User: An arginine sits among acidic and hydrophobic residues at a site on the (S)-ureidoglycine aminohydrolase cupin domain-containing protein from Glycine subgenus Soja. What does an antibody Fv need to fit there?

Target: MTPNKLYFHLSPDLTTVFFHLTPELTMSVESKPTELRLLELGVISWTKWGRAPGQYESHTEAQETYFLLRGRVKFIPKDSTYDPIEFGAGDLVTIPKGLTCTWDISVAVDAHYKFQP

Starting Fv: VH: DVQLQESGPSLVKPSQTLSLTCSVTGDSITDYYWSWIRKFPGNRLEYMGFVFLESLTNYNPSLKSRISITRDTSKNQYYLDLNSVTTEDTATYYCANDSPEYWGQGTLVTVSA VL: DIVLTQSPATLSVTPGNSVSLSCRASQSISNNLHWYQQKSHESPRLLIKYATESVSGIPSRFSGSGSGTDFTLSINSVETEDFGMYFCQQVNTSPPTFGGGTKLEIK

The predicted pose of the binder on its target:
Amino acid sequence: MTPNKLYFHLSPDLTTVFFHLTPELTMSVESKPTELRLLELGVISWTKWGRAPGQYESHTEAQETYFLLRGRVKFIPKDSTYDPIEFGAGDLVTIPKGLTCTWDISVAVDAHYKFQP
Amino acid sequence: DVQLQESGPSLVKPSQTLSLTCSVTGDSITDYYWSWIRKFPGNRLEYMGFVFLESLTNYNPSLKSRISITRDTSKNQYYLDLNSVTTEDTATYYCANDSPEYWGQGTLVTVSA
Amino acid sequence: DIVLTQSPATLSVTPGNSVSLSCRASQSISNNLHWYQQKSHESPRLLIKYATESVSGIPSRFSGSGSGTDFTLSINSVETEDFGMYFCQQVNTSPPTFGGGTKLEIK
């Protein structure tokens, strides 16, 4: 199995990539959501979050959705044989509950995020 | 690199509208917040509000009935309108973006009869 | 509104010595605090984001610590160009608010 691009698909409008990390765990990256979509989600009222460049291990206790204002991330699911999932400024990223991963940050992240138990 | 420059009148009469322009240079696709902040005599800073992207706004509640922040992406500019000013609105006005990380030079606006 | 109290109001220091500036929030703001420097007739300059995160182009002698309600900006070996005003800002709760500032001056 190539470490690239396995189990993913695009939304019908080609703005969102869905990554099927396991049969049970799906992550998404939506590029450059519209202003209206960000308004409807309430992004500007979400909690602020920031992180310096570095490698950070994480385990999600609930679904997490991030909107990145700045940053560049290589996201590495634990025990994955796939290439890192990359995202950055202007991306809306949804990470499923129960995922152990590494955030490899090359440009400091400045974001809003929402925790969805 | 982003650079911001305020422009507008330095003297405004009470009851009039204070209108300022922020001209932005540099390629800043990652900057989502376009803010106005003012500094009163005596070093008190007040966050006035922002426009997010092109038109989504959030204003300090103390100013909400009087403030408007708008943006024109074709000119790479954004604007402050503050209605019904009084001498208490005398301050140095800054435009700023993001966190804010980049600030303009500031422009002193005096409100007096 | 969240009130930020900065102390001391004025801090006199001889160049080469180290100092700490305090910012205390009226309620917990997690790590959502930024530090700025403002010299006379200049605009503010961002020094530290999210309490502890260094900013590109800022000398390493500037560092931040703290979380919750108590925050500290440390300047290791103060240089003559460091004299001026220092402000903290919270971004946890709208509207964002600033502290009253600390003036760092030459002893």

Advisor: That residue is Arg70, which forms salt bridges with HC Asp31, Asp98 and Glu101. Nearby lie a hydrophobic patch (Leu38, Ile44, Phe67, Leu69), helical Glu35, and strands bearing Lys48, Asp110 and His112.

HC and LC mark the binder's heavy and light chains, each numbered sequentially; unlabelled residues are the target's. Every structure and effect on binding here is computed, not measured. Each candidate is compared with the parent, the best design so far.

User: What happens with HC glutamate 101 to phenylalanine plus LC tyrosine 50 to glutamate?

Advisor: The pair is predicted to be strongly deleterious, leaving no reliable pose. HC Glu101 pairs with Arg70, while LC Tyr50 lies against Lys48, Trp49 and Gly50 and hydrogen-bonds to Asp110. Losing the salt bridge or placing an acid beside Asp110 could each be responsible.

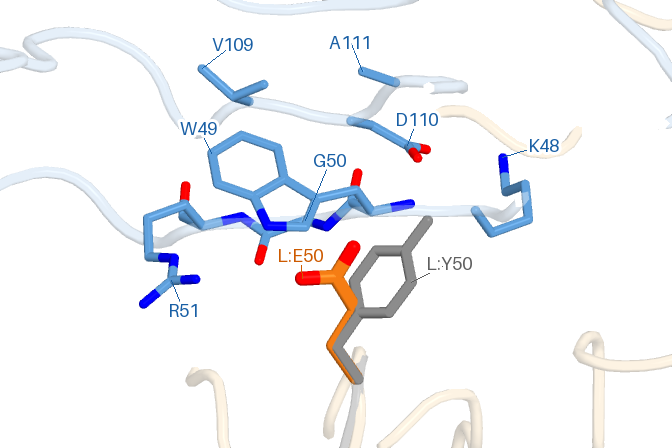
LC tyrosine 50 to glutamate, overlaid on the parent's pose near Lys48, Trp49 and Asp110, with the old side chain gray, the new orange and target residues blue. The close-ups each come from a single predicted structure, whose polar contacts are dashed; the description keeps to bonds found in a majority of the models.

User: And LC glutamate 53 to glutamine?

Advisor: This candidate is superior by the score and becomes the parent. The CDR-L2 glutamate touches Ala52; glutamine also packs against Arg51, and HC Glu54 gains a backbone hydrogen bond to Glu35. A neutral amide may settle more easily on this edge, despite Arg51's positive charge.

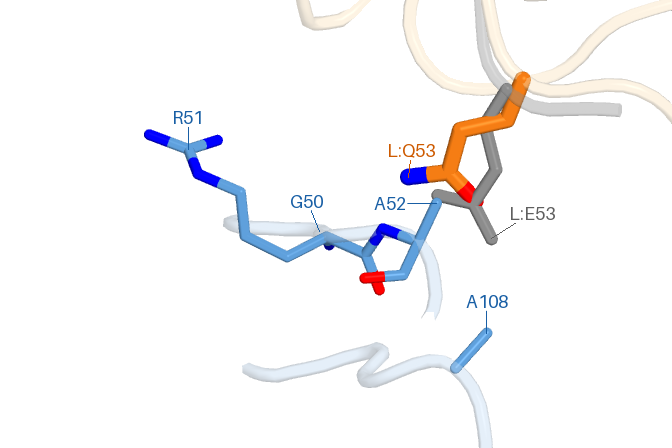
LC glutamate 53 to glutamine beside Arg51 and Ala52.

User: HC phenylalanine 52 to leucine?

Advisor: It is a poorer predicted binder. The CDR-H2 ring spans Leu38, Ile44 and Leu69, whereas leucine reaches only Leu69. Neighbours adjust, but the smaller side chain seems to underfill the patch in this setting.

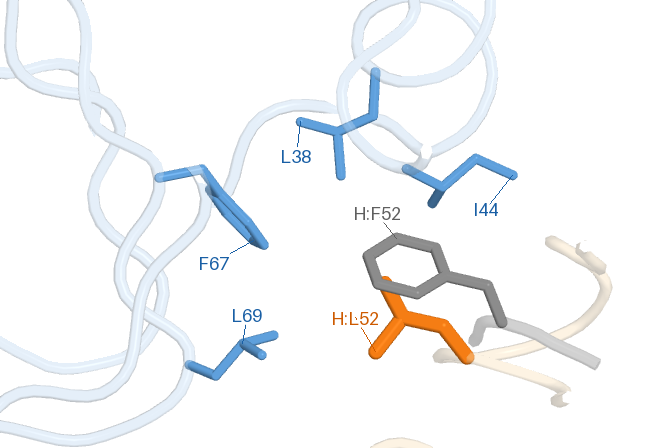
HC phenylalanine 52 to leucine among Leu38, Ile44, Phe67 and Leu69.

User: How about HC leucine 53 to threonine?

Advisor: By the score it is far inferior. The leucine rests against Glu35, and with threonine no dependable pose emerges. A short, branched, polar side chain probably cannot cover the helix in the same way.

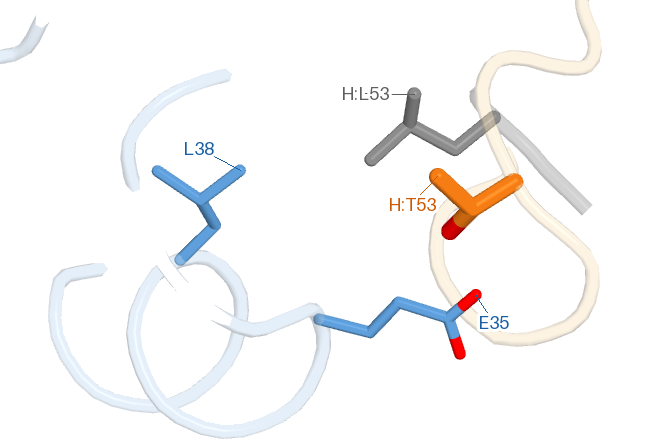
HC leucine 53 to threonine near Glu35 and Leu38.

User: What about HC leucine 56 to tryptophan?

Advisor: The prediction is strongly deleterious. This CDR-H2 leucine fits against Glu35 and Leu39, while the tryptophan candidate cannot be placed with confidence. The indole may be too bulky.

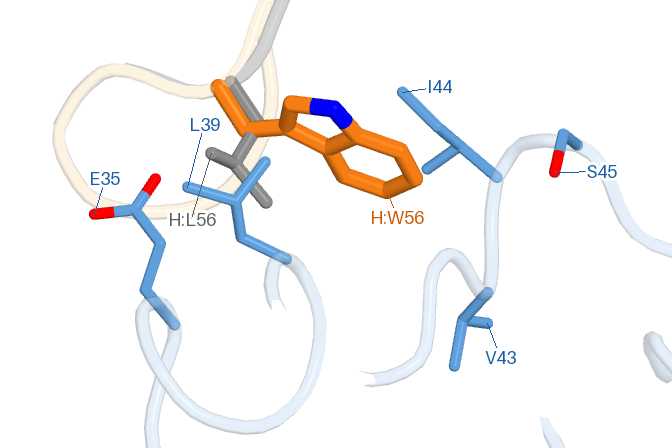
HC leucine 56 to tryptophan, overlaid on the parent's pose by Glu35, Leu39 and Ile44.

User: LC tyrosine 50 to arginine?

Advisor: That gives a much poorer predicted binder, with no trustworthy pose. Arginine could in principle pair with Asp110, but it replaces the CDR-L2 ring lying along Lys48, Trp49 and Gly50, and brings positive charge near Lys48. Shape may matter more than pairing here.

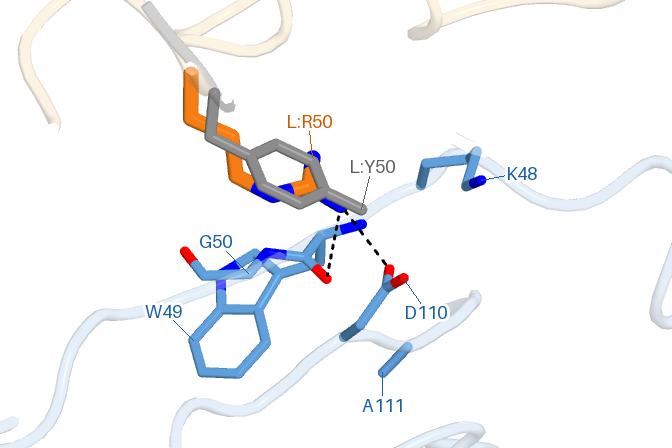
LC tyrosine 50 to arginine near Lys48, Trp49, Gly50 and Asp110.

User: Take HC phenylalanine 52 to isoleucine, HC asparagine 58 to leucine and LC glutamine 53 to tyrosine together.

Advisor: The combination is far inferior by the score. It alters the ring on the hydrophobic patch, a glancing contact with Ile44, and the packing against Arg51 and Ala52. The resulting pose is too uncertain to single out a cause.

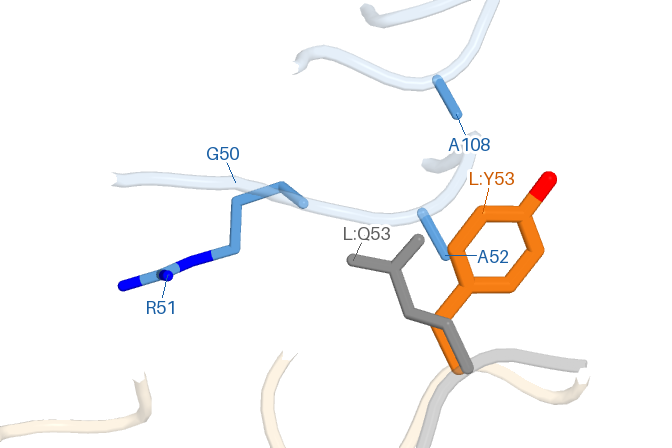
LC glutamine 53 to tyrosine beside Arg51 and Ala52.

User: And HC phenylalanine 52 to lysine?

Advisor: A strongly deleterious effect is predicted, and the pose becomes unreliable. Lysine would put a charge where the ring meets Leu38, Ile44 and Leu69, which offer nothing to compensate for the water it must shed.

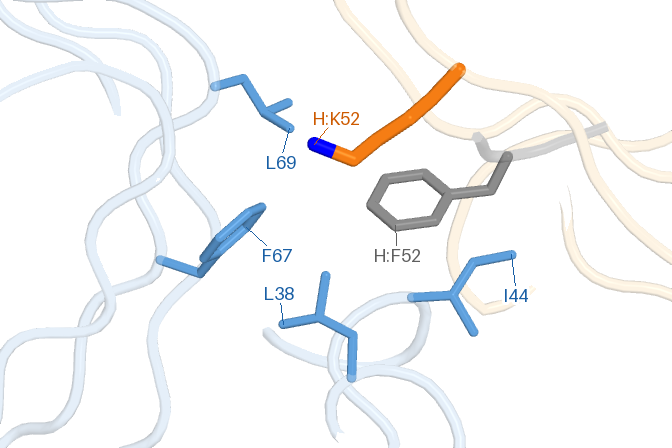
HC phenylalanine 52 to lysine among Leu38, Ile44, Phe67 and Leu69.

User: HC aspartate 98 to glutamine with LC tyrosine 50 to tryptophan?

Advisor: This is a far poorer predicted binder, lacking a credible pose. In CDR-H3, glutamine would relieve HC Asp98's repulsion with Asp110 but forfeit its salt bridge to Arg70. Tryptophan stays aromatic but is larger and lacks the hydroxyl that bonds to Asp110. Either could hurt.

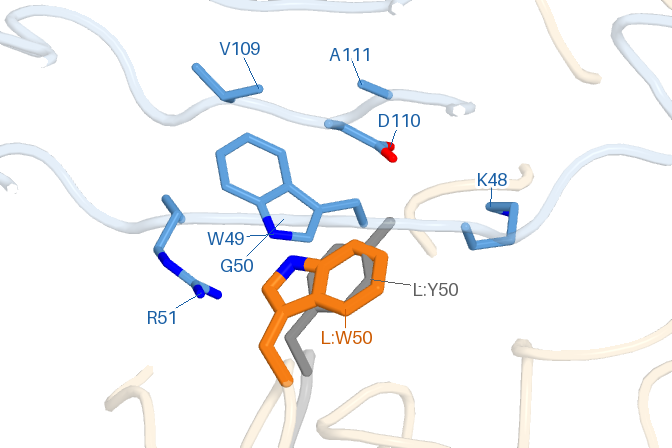
LC tyrosine 50 to tryptophan near Lys48, Trp49, Gly50 and Asp110.

User: What of HC tyrosine 32 to glycine, HC serine 55 to threonine and LC asparagine 31 to threonine?

Advisor: Together they are far inferior by the score. Glycine gives up CDR-H1's packing on Phe67 and Leu69, and HC Phe52 loses Ile44. HC Thr55 keeps serine's hydrogen bonds to Glu35, while LC Thr31 loses only faint contacts with Gly50 and Arg51. The missing ring is the likeliest cause, though it is not isolated.

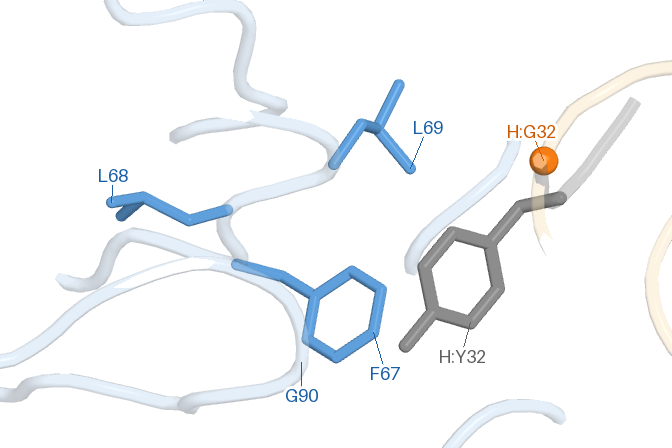
HC tyrosine 32 to glycine by Phe67, Leu69 and Gly90.

User: HC tyrosine 33 to glutamate?

Advisor: The substitution is predicted to be beneficial and is carried forward. The CDR-H1 tyrosine packs against Leu69 and hydrogen-bonds to His112; glutamate keeps only the hydrogen bond. The contacts alone do not explain the gain, though an acid may suit the neighbourhood of His112 and Lys48.

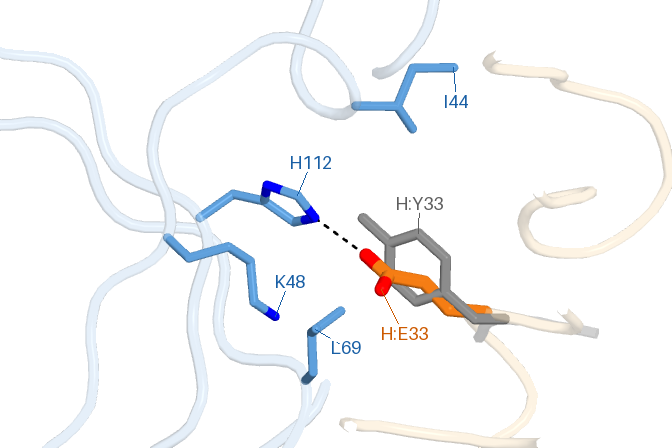
HC tyrosine 33 to glutamate near Lys48, Leu69 and His112.

User: Now HC phenylalanine 52 to leucine, with HC serine 99 to threonine and LC proline 96 to tyrosine?

Advisor: This better predicted binder becomes the parent. HC Leu52 retains Ile44 and Phe67 but releases Leu38 and Leu69. HC Thr99 preserves the hydrogen bond to Asp110, and LC Tyr96 grazes Lys48 and His112, where proline makes no lasting contact. HC Glu33 gains a salt bridge to Lys48 and packs against Leu69 and His112, although LC Asn32 loses a bond to the Lys48 backbone.

Leucine alone is inferior by the score in an earlier parent, so its effect may depend on context, or its companions may outweigh it.

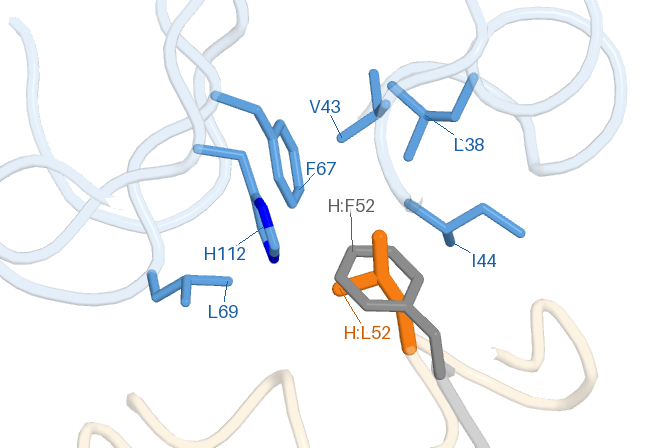
HC phenylalanine 52 to leucine among Leu38, Ile44, Phe67 and Leu69.

User: LC asparagine 92 to serine?

Advisor: It is predicted to be neutral, so the parent stays. Both versions of this CDR-L3 residue bond to Thr47 through the backbone, which may explain the tolerance. New contacts from LC Val91 and LC Tyr96 to Lys48 bring no net gain.

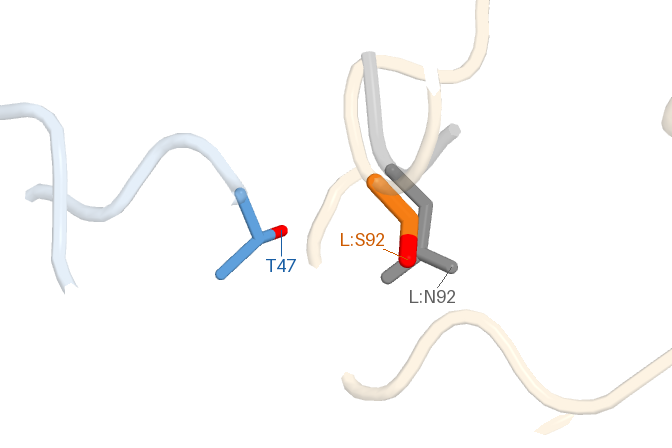
LC asparagine 92 to serine beside Thr47.

User: How does LC tyrosine 50 to leucine fare?

Advisor: It is far inferior by the score. Leucine touches only Gly50, losing the packing on Lys48 and Trp49 and the hydrogen bonds to Asp110 and the Trp49 backbone. The pose shifts, and HC Glu101 parts from Arg70. Hydrophobicity alone appears insufficient.

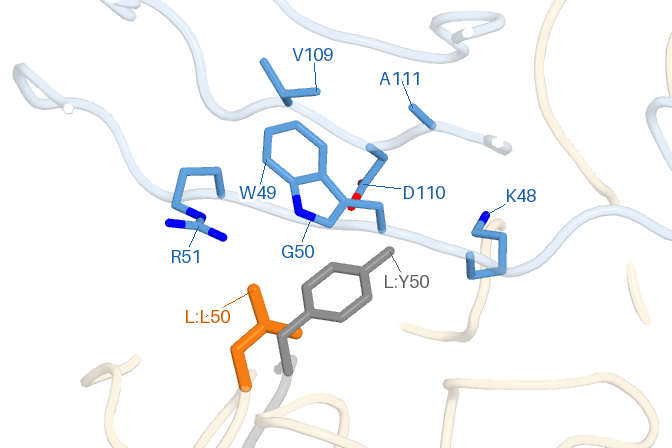
LC tyrosine 50 to leucine near Lys48, Trp49, Gly50 and Asp110.

User: And LC tyrosine 50 to glutamine?

Advisor: The predicted effect is deleterious, though less severely than with leucine. Glutamine packs against Trp49 and bonds to the Gly50 backbone, but misses Lys48 and Asp110. Tyrosine seems to supply both a flat face for the strand and a hydroxyl at the right distance.

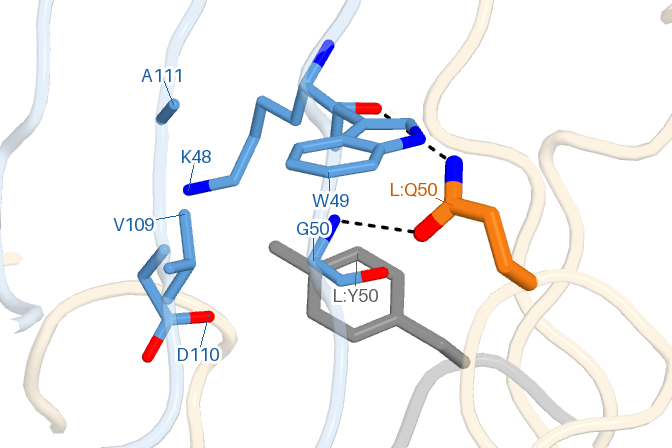
LC tyrosine 50 to glutamine near Trp49, Gly50 and Asp110.

User: LC asparagine 31 to serine plus LC serine 94 to threonine?

Advisor: The candidate is superior by the score, and both substitutions are kept. LC Ser31 drops a faint contact with Arg51, and LC Thr94 newly brushes Ile44. Hydrogen bonds form from LC Asn32 to the Lys48 backbone, LC Gln53 to the Ala52 backbone and LC Asn92 to Thr47, while LC Tyr50 loses its bond to Trp49. The gain may come indirectly from a resettled light chain, and neither substitution can be credited alone.

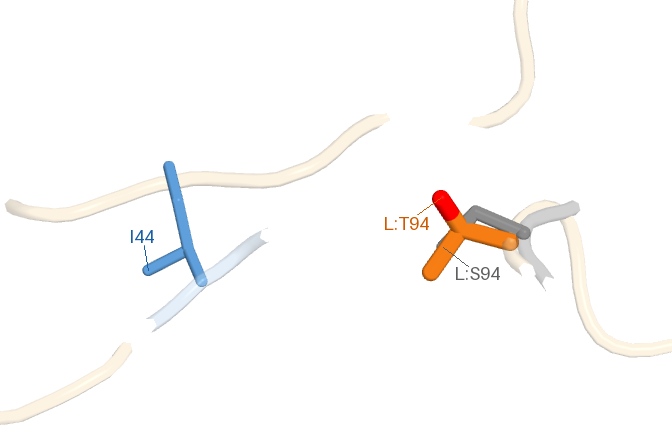
LC serine 94 to threonine near Ile44.

User: HC leucine 53 to lysine?

Advisor: It makes a much poorer predicted binder. Leucine packs against Glu35 and Leu38; lysine does not pair with Glu35 and instead lies against Tyr113 in a shifted pose. HC Tyr32 and HC Leu52 lose packing too. As with threonine, the result suggests a need for nonpolar bulk.

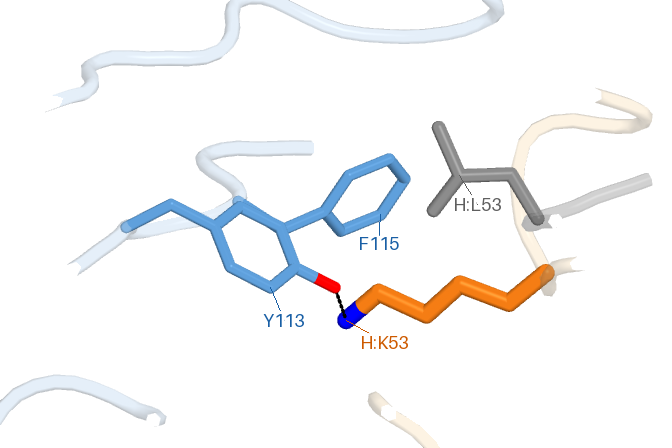
HC leucine 53 to lysine near Tyr113 and Phe115, with the parent overlaid on the new pose.

User: HC serine 55 to glycine?

Advisor: The substitution is predicted to be strongly deleterious. Serine holds Glu35 through both backbone and hydroxyl, and glycine keeps only the backbone bond. HC Leu53 also loses Leu38, and HC Tyr32 leaves Ala89 and Gly90. A new salt bridge from HC Asp27 to Arg70 does not compensate. The hydroxyl probably anchors CDR-H2, which glycine may also loosen.

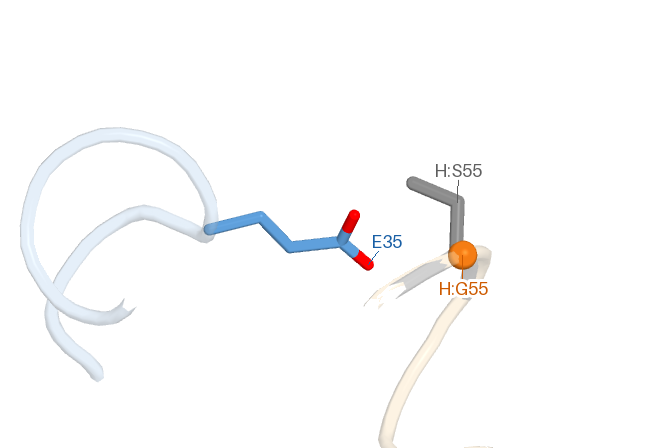
HC serine 55 to glycine beside Glu35.

User: Which design comes out best?

Advisor: The current parent, a far better predicted binder than the start, with a confidently modelled interface. It carries HC Glu33, Leu52 and Thr99, and LC Ser31, Gln53, Thr94 and Tyr96.

Its sequence: VH: DVQLQESGPSLVKPSQTLSLTCSVTGDSITDYEWSWIRKFPGNRLEYMGFVLLESLTNYNPSLKSRISITRDTSKNQYYLDLNSVTTEDTATYYCANDTPEYWGQGTLVTVSA VL: DIVLTQSPATLSVTPGNSVSLSCRASQSISSNLHWYQQKSHESPRLLIKYATQSVSGIPSRFSGSGSGTDFTLSINSVETEDFGMYFCQQVNTTPYTFGGGTKLEIK

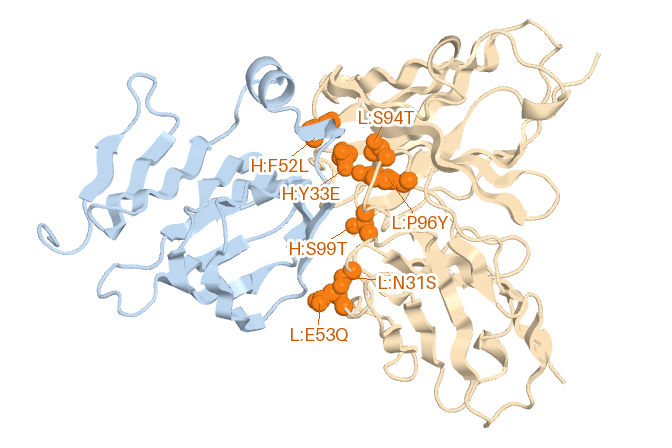
The final complex, with the target pale blue, the binder pale orange and side chains differing from the start as orange spheres.

User: So what does this target want from a binder?

Advisor: The predictions favor tyrosine at LC 50, lying along Lys48 to Gly50 and bonding to Asp110. On the helix, they favor leucines at HC 53 and 56 and a hydroxyl at HC 55 for Glu35. The hydrophobic patch suits a nonpolar HC 52, phenylalanine or leucine depending on context, and probably the ring of HC Tyr32.

Glutamate at HC 33 is favored beside His112, as is glutamine at LC 53 beside Arg51. The acids at HC 98 and 101 hold Arg70 and seem worth keeping, though neither is tested alone. LC 92 tolerates serine.

The predictions argue against replacing LC Tyr50, putting lysine at HC 52 or 53, shortening HC 53 to threonine, enlarging HC 56 to tryptophan, or removing the hydroxyl at HC 55.